Scientist: The target is the UPF0434 protein AWC07_24835 from Mycobacteriaceae, or possibly one domain of it: MIDDKLLNILVCPVDQGPLLLVSSPDGPVLYNPRLRRAYRIEDGIPVLLVDQARDVGDDEHARFTAPGHPADPR

The starting binder is a nanobody, numbered sequentially rather than by an antibody scheme: EVQLVESGGGLVQPGRSLTLSCAASGFPFRLYIMGWYRQAPGKQRELVAAIAGGRTVYADSVKGRFTISRDNAKNSIYLQMNSLRPEDTALYYCAAIRIPDDDPYWGQGTQVTVSS

Co-folded model of the target and the binder:
């Protein structure tokens, strides 16, 4: 798993805020819980591009922010 | 094919400076977390510095002395190492860091030796 120091330098390209590393059925993603936007990780590359984000609905948001979710940031 | 080629290592006296360079090819350079790691004999490889999207992080042991920089036009990163100490002696590796498993693409390494 990635070092927390390294995870902390990845920020959302929209609001420059922190991202959560979370699991999804399609693999890990970087999630902005404030804007409800997820950025995919493609072959190990965080695709942190504004036009590549996807919107996250209420059910998925709840899963991504639930306590004990894998890869939950500290 | 991913390639990372380090240069700039050498033997220097304590208190002097070196600049390491790493030229990268074969991947979308500007999206990767790029970093420098080092490994001294008998020790684990450790992160020295990393850079992504204009943000940087440093190991505590090098803060204030080392500076990582990135030139996306040249697909290169640099490590400016000032006030070198004998404990900075190590093989220095350029890395293109992959997430989530932190399984970097590695260069061959460039040796830095700080000795009187």

Where does it sit?

Colleague: On a largely hydrophobic site, including the target's helical L6 and I9 and its loop residues I2, L10, G44, I45 and P46. Every structure and binding outcome here is computed, with nothing measured. Each variant is compared with its parent, the best design so far.

Scientist: Does the binder gain or lose affinity with A52G and I99L?

Colleague: Neither; predicted affinity is about the same, so the parent stays. In CDR2, glycine gives up most of alanine's contact with target I9. In CDR3, leucine trades target I2 for L10, keeping I41, P46 and a backbone hydrogen bond with G44.

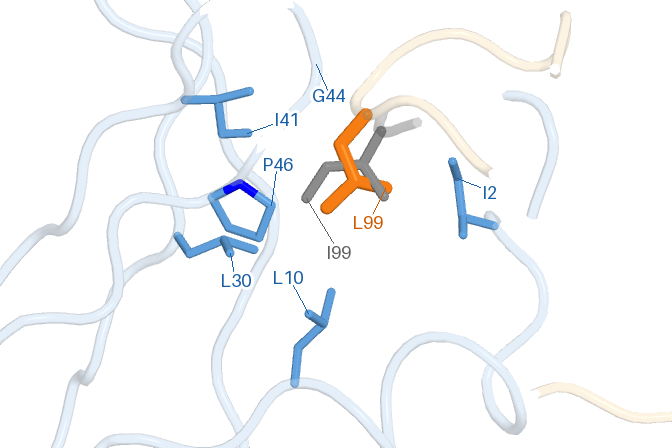
I99L, with the old side chain gray, the new one orange, and target I2, L10, L30, I41, G44 and P46 blue. Here and below, any dashes link polar atoms that lie close in one sampled model; a bond that most other predictions lack is treated as absent in the text.

Scientist: Any binding penalty from I33L with D102V?

Colleague: None; it's a predicted bonus, and both carry forward. In CDR1, isoleucine meets only target L10, while leucine spans L6, I9 and L10. In CDR3, valine loses aspartate's contacts with target M1 and I2, though binder D101 gains a hydrogen bond to the M1 backbone. Broader hydrophobic coverage may explain the gain, but neither substitution is isolated.

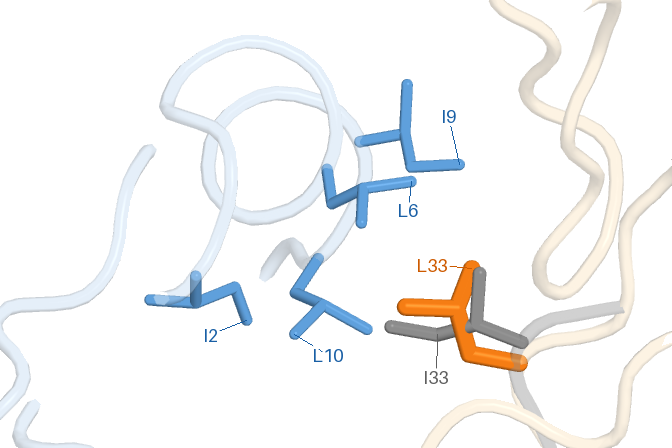
I33L beside target I2, L6, I9 and L10.

Scientist: What would you expect V57L and I97V to do to binding strength?

Colleague: Probably weaken it. Leucine in CDR2 adds target L6 to its contacts with K5 and I9, but the shorter valine in CDR3 loses L6. Binder L31 also leaves target L49. Either substitution could be responsible.

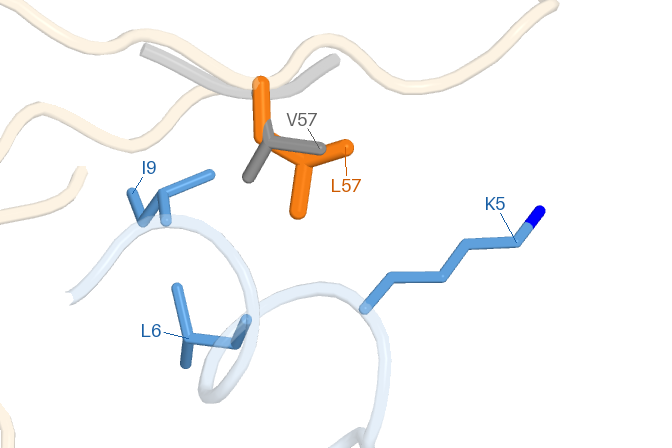
V57L beside target K5, L6 and I9.

Scientist: Does R55F impair binding?

Colleague: Yes, predicted binding is impaired. The parent's CDR2 arginine lies against target I9 and V11 and hydrogen-bonds to the N8 backbone. Phenylalanine keeps the packing and reaches target Q16, but cannot donate that bond. A flexible chain with a polar tip may suit this spot better.

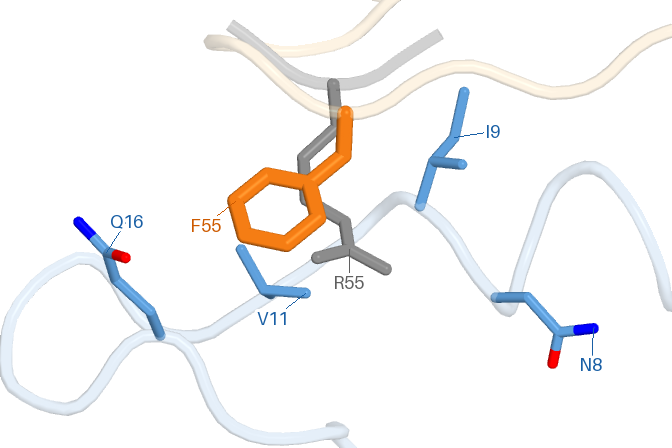
R55F among target N8, I9, V11 and Q16.

Scientist: Does the R55W variant gain or lose affinity?

Colleague: It is predicted to lose a great deal. The binder can no longer be placed reliably, so its new contacts are unknown. Perhaps the rigid indole cannot fit where arginine bends along target I9 and V11.

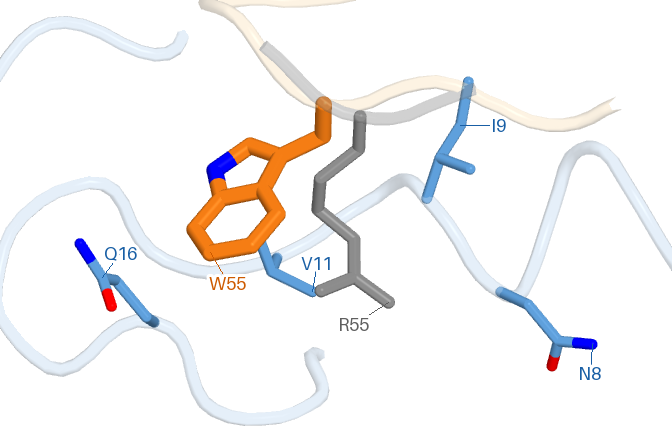
R55W with target N8, I9, V11 and Q16.

Scientist: Any penalty from L31T with L33S?

Colleague: Yes, a large predicted penalty, with no trustworthy arrangement of the complex. In the parent, these CDR1 leucines cover target L49 and the L6, I9, L10 patch, respectively. Small hydroxyl-bearing side chains presumably bury less of that greasy surface, though their effects can't be separated.

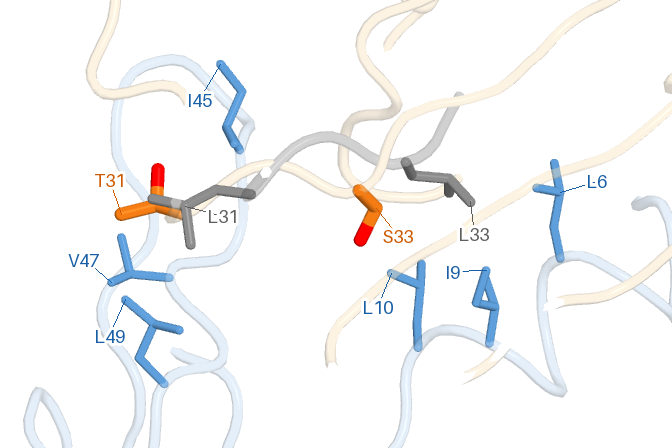
L31T and L33S with target L6, I9, L10, I45, V47 and L49.

Scientist: What should L33W do to binding, if anything?

Colleague: Probably weaken it greatly. Leucine fits against target L6, I9 and L10, whereas tryptophan leaves the binder's placement uncertain. Hydrophobicity alone seems insufficient here, and the ring is likely too bulky.

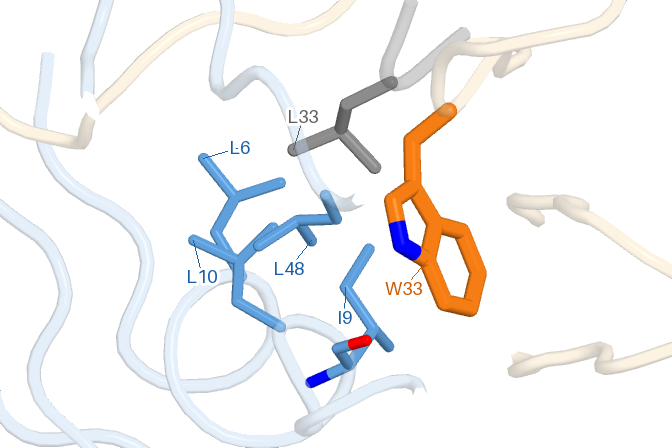
L33W near target L6, I9, L10 and L48.

Scientist: Do R98K and I99V impair binding?

Colleague: Yes, severely in the prediction, which offers no dependable new contacts. In the parent, R98 rests on target G44, while I99 bonds to that glycine's backbone and nestles among target I2, L30, I41 and P46. Valine may underfill that pocket, but the lysine could also contribute.

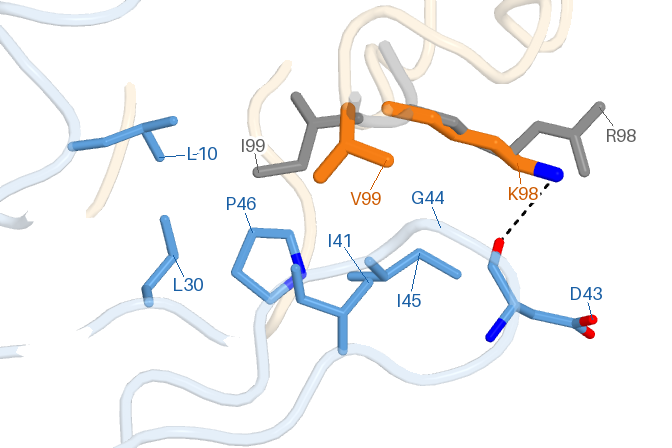
I99V and R98K with target L10, L30, I41 and the loop from D43 to P46.

Scientist: Does Y58Q gain or lose affinity?

Colleague: It gains predicted affinity and joins the parent. Tyrosine and glutamine at this CDR2 position both merely graze target K5, so the contacts don't explain the improvement.

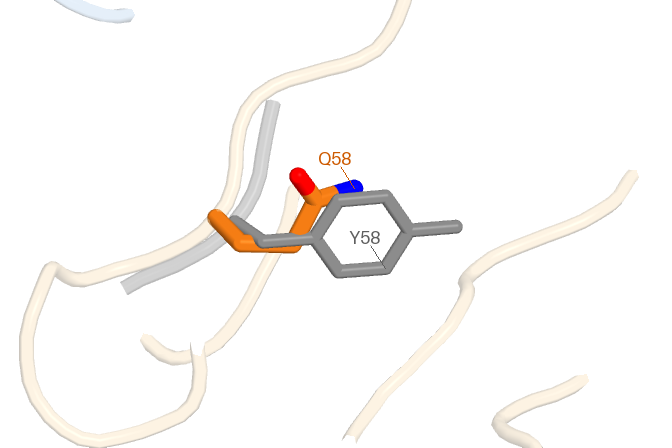
Y58Q, with no target residue near enough to draw.

Scientist: Any penalty from G53N with V57D?

Colleague: Yes, a predicted penalty. Aspartate forms a salt bridge with target K5 but gives up valine's packing against I9. Asparagine, also in CDR2, only brushes target I9, V11 and L48, where glycine has no consistent contact. Binder Q58 adds a backbone hydrogen bond to target K5, but the new polar interactions apparently don't compensate.

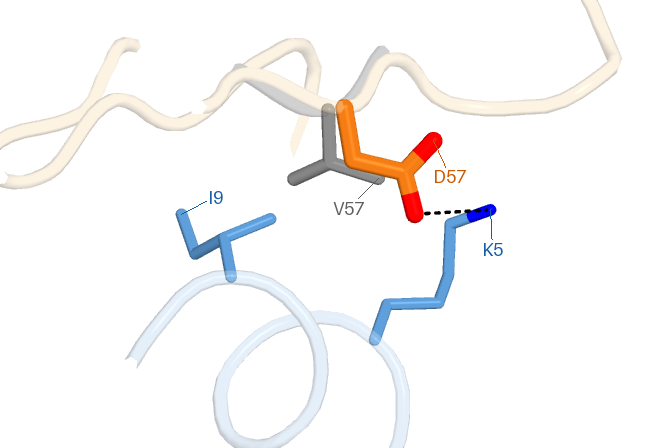
V57D beside target K5 and I9.

Scientist: What would you expect from V57D alone?

Colleague: Probably weaker binding. Again the salt bridge to target K5 appears and the I9 contact goes, and now the loss belongs to this substitution. Exposed charges are already well solvated, so pairing them may be worth less than covering I9.

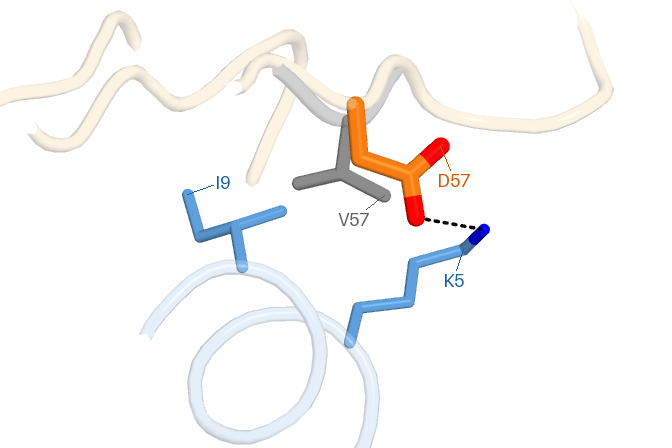
V57D with target K5 and I9.

Scientist: Does L33V impair binding?

Colleague: Yes, modelled binding suffers. Valine keeps target L10 but loses L6 and I9, although binder L31 picks up target I45. Leucine is longer and branches farther from the backbone, which seems to let it reach the helix.

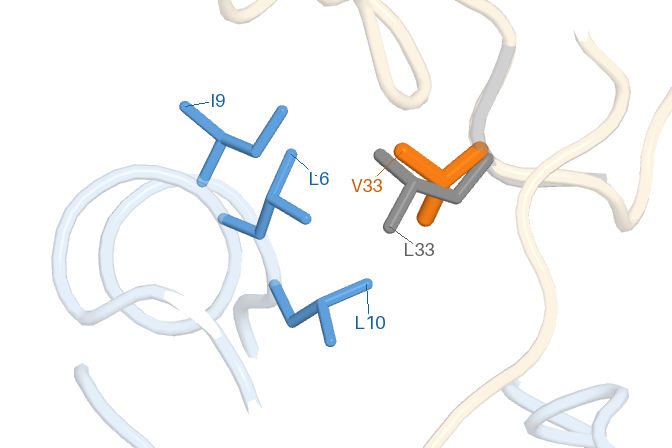
L33V beside target L6, I9 and L10.

Scientist: Does the variant with A52L and Q58Y gain or lose affinity?

Colleague: It loses predicted affinity. Leucine contacts target I9 just as alanine does, and position 58 still only skims K5, while binder R55 regains its hydrogen bond to target N8. Undoing the favorable Y58Q could account for the loss, so leucine's share is unclear.

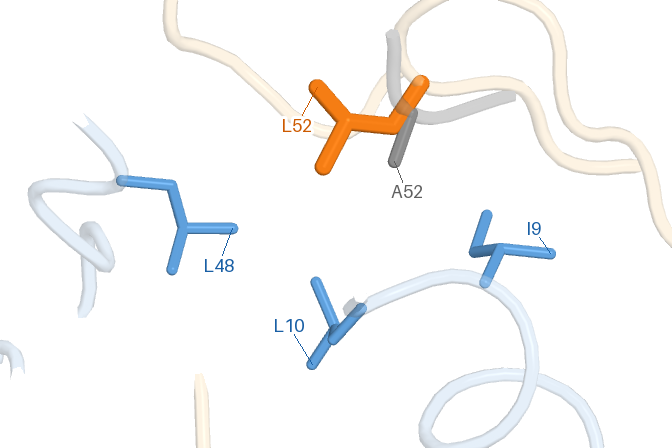
A52L near target I9, L10 and L48.

Scientist: Any penalty from D101E with V102L?

Colleague: None predicted, and no bonus either, so the parent stays. In CDR3, leucine reaches target M1, I2 and L6, where valine has no lasting contact. But glutamate drops aspartate's hydrogen bond to the M1 backbone, and binder I97 leaves target L6. The changes may cancel.

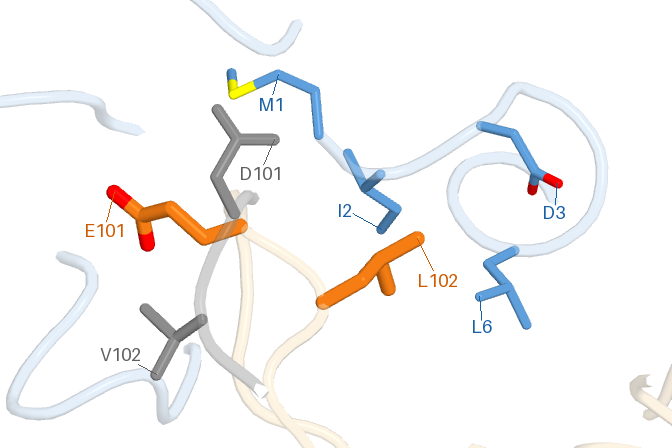
V102L and D101E, with the old binder overlaid on the new pose, beside target M1, I2, D3 and L6.

Scientist: What would R98E do to binding strength?

Colleague: Probably strengthen it, and it carries forward. Both side chains rest on target G44. Elsewhere, binder P28 and L31 gain target I45, and binder P100 gains target L21, while binder I97 loses target L6 and binder D101 its bond to target M1. The loops may settle better, but no direct contact explains why reversing the charge helps.

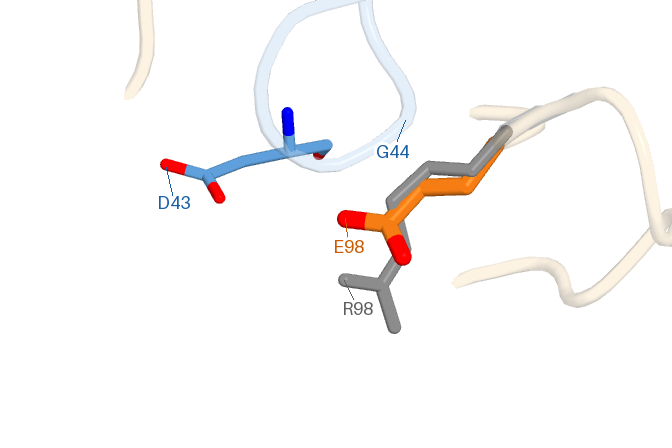
R98E beside target D43 and G44.

Scientist: Do A52L and V57D together impair binding?

Colleague: Yes, predicted binding is badly impaired. Position 52 still meets target I9, but aspartate makes only glancing contact with K5, N8 and I9, with no salt bridge to replace valine's packing. Binder P100 also loses its backbone hydrogen bond with target I2. The drop exceeds that for V57D alone, so leucine may add to it, though the parent differs too.

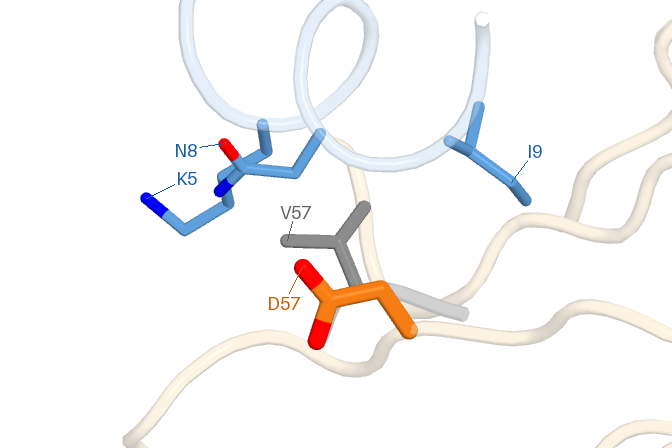
V57D near target K5, N8 and I9.

Scientist: Which design is best overall?

Colleague: The one carrying I33L, Y58Q, R98E and D102V. It is predicted to bind far better than the start, with moderate confidence in its interface: EVQLVESGGGLVQPGRSLTLSCAASGFPFRLYLMGWYRQAPGKQRELVAAIAGGRTVQADSVKGRFTISRDNAKNSIYLQMNSLRPEDTALYYCAAIEIPDVDPYWGQGTQVTVSS

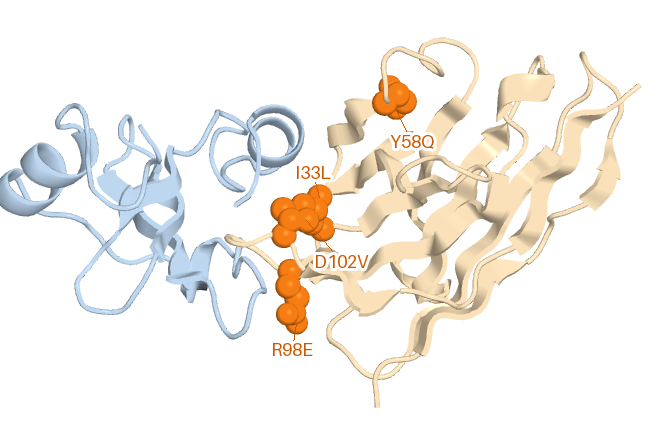
The whole final complex, with the target pale blue, the binder pale orange and the side chains that differ from the start as orange spheres.

Scientist: What does this target want from a binder?

Colleague: The predictions favor closely sized hydrophobic side chains over target L6 and I9. That means leucine at binder position 33, where valine seems too short and tryptophan too large, and valine at 57. Binder A52 and R55 complete the cover of I9, while binder P28, L31 and Y32 gather on target I45.

In CDR3, they favor keeping I99 against target I2, I41 and P46, with leucine apparently tolerated, and preserving the backbone hydrogen bonds from binder I99 and P100 to target G44 and I2. They also prefer the binder's Q58 and E98, for reasons the contacts leave open.

They disfavor aromatic rings at 55, small polar residues at 31 and 33 together, R98K paired with I99V, and trading the hydrophobic contact at 57 for a salt bridge.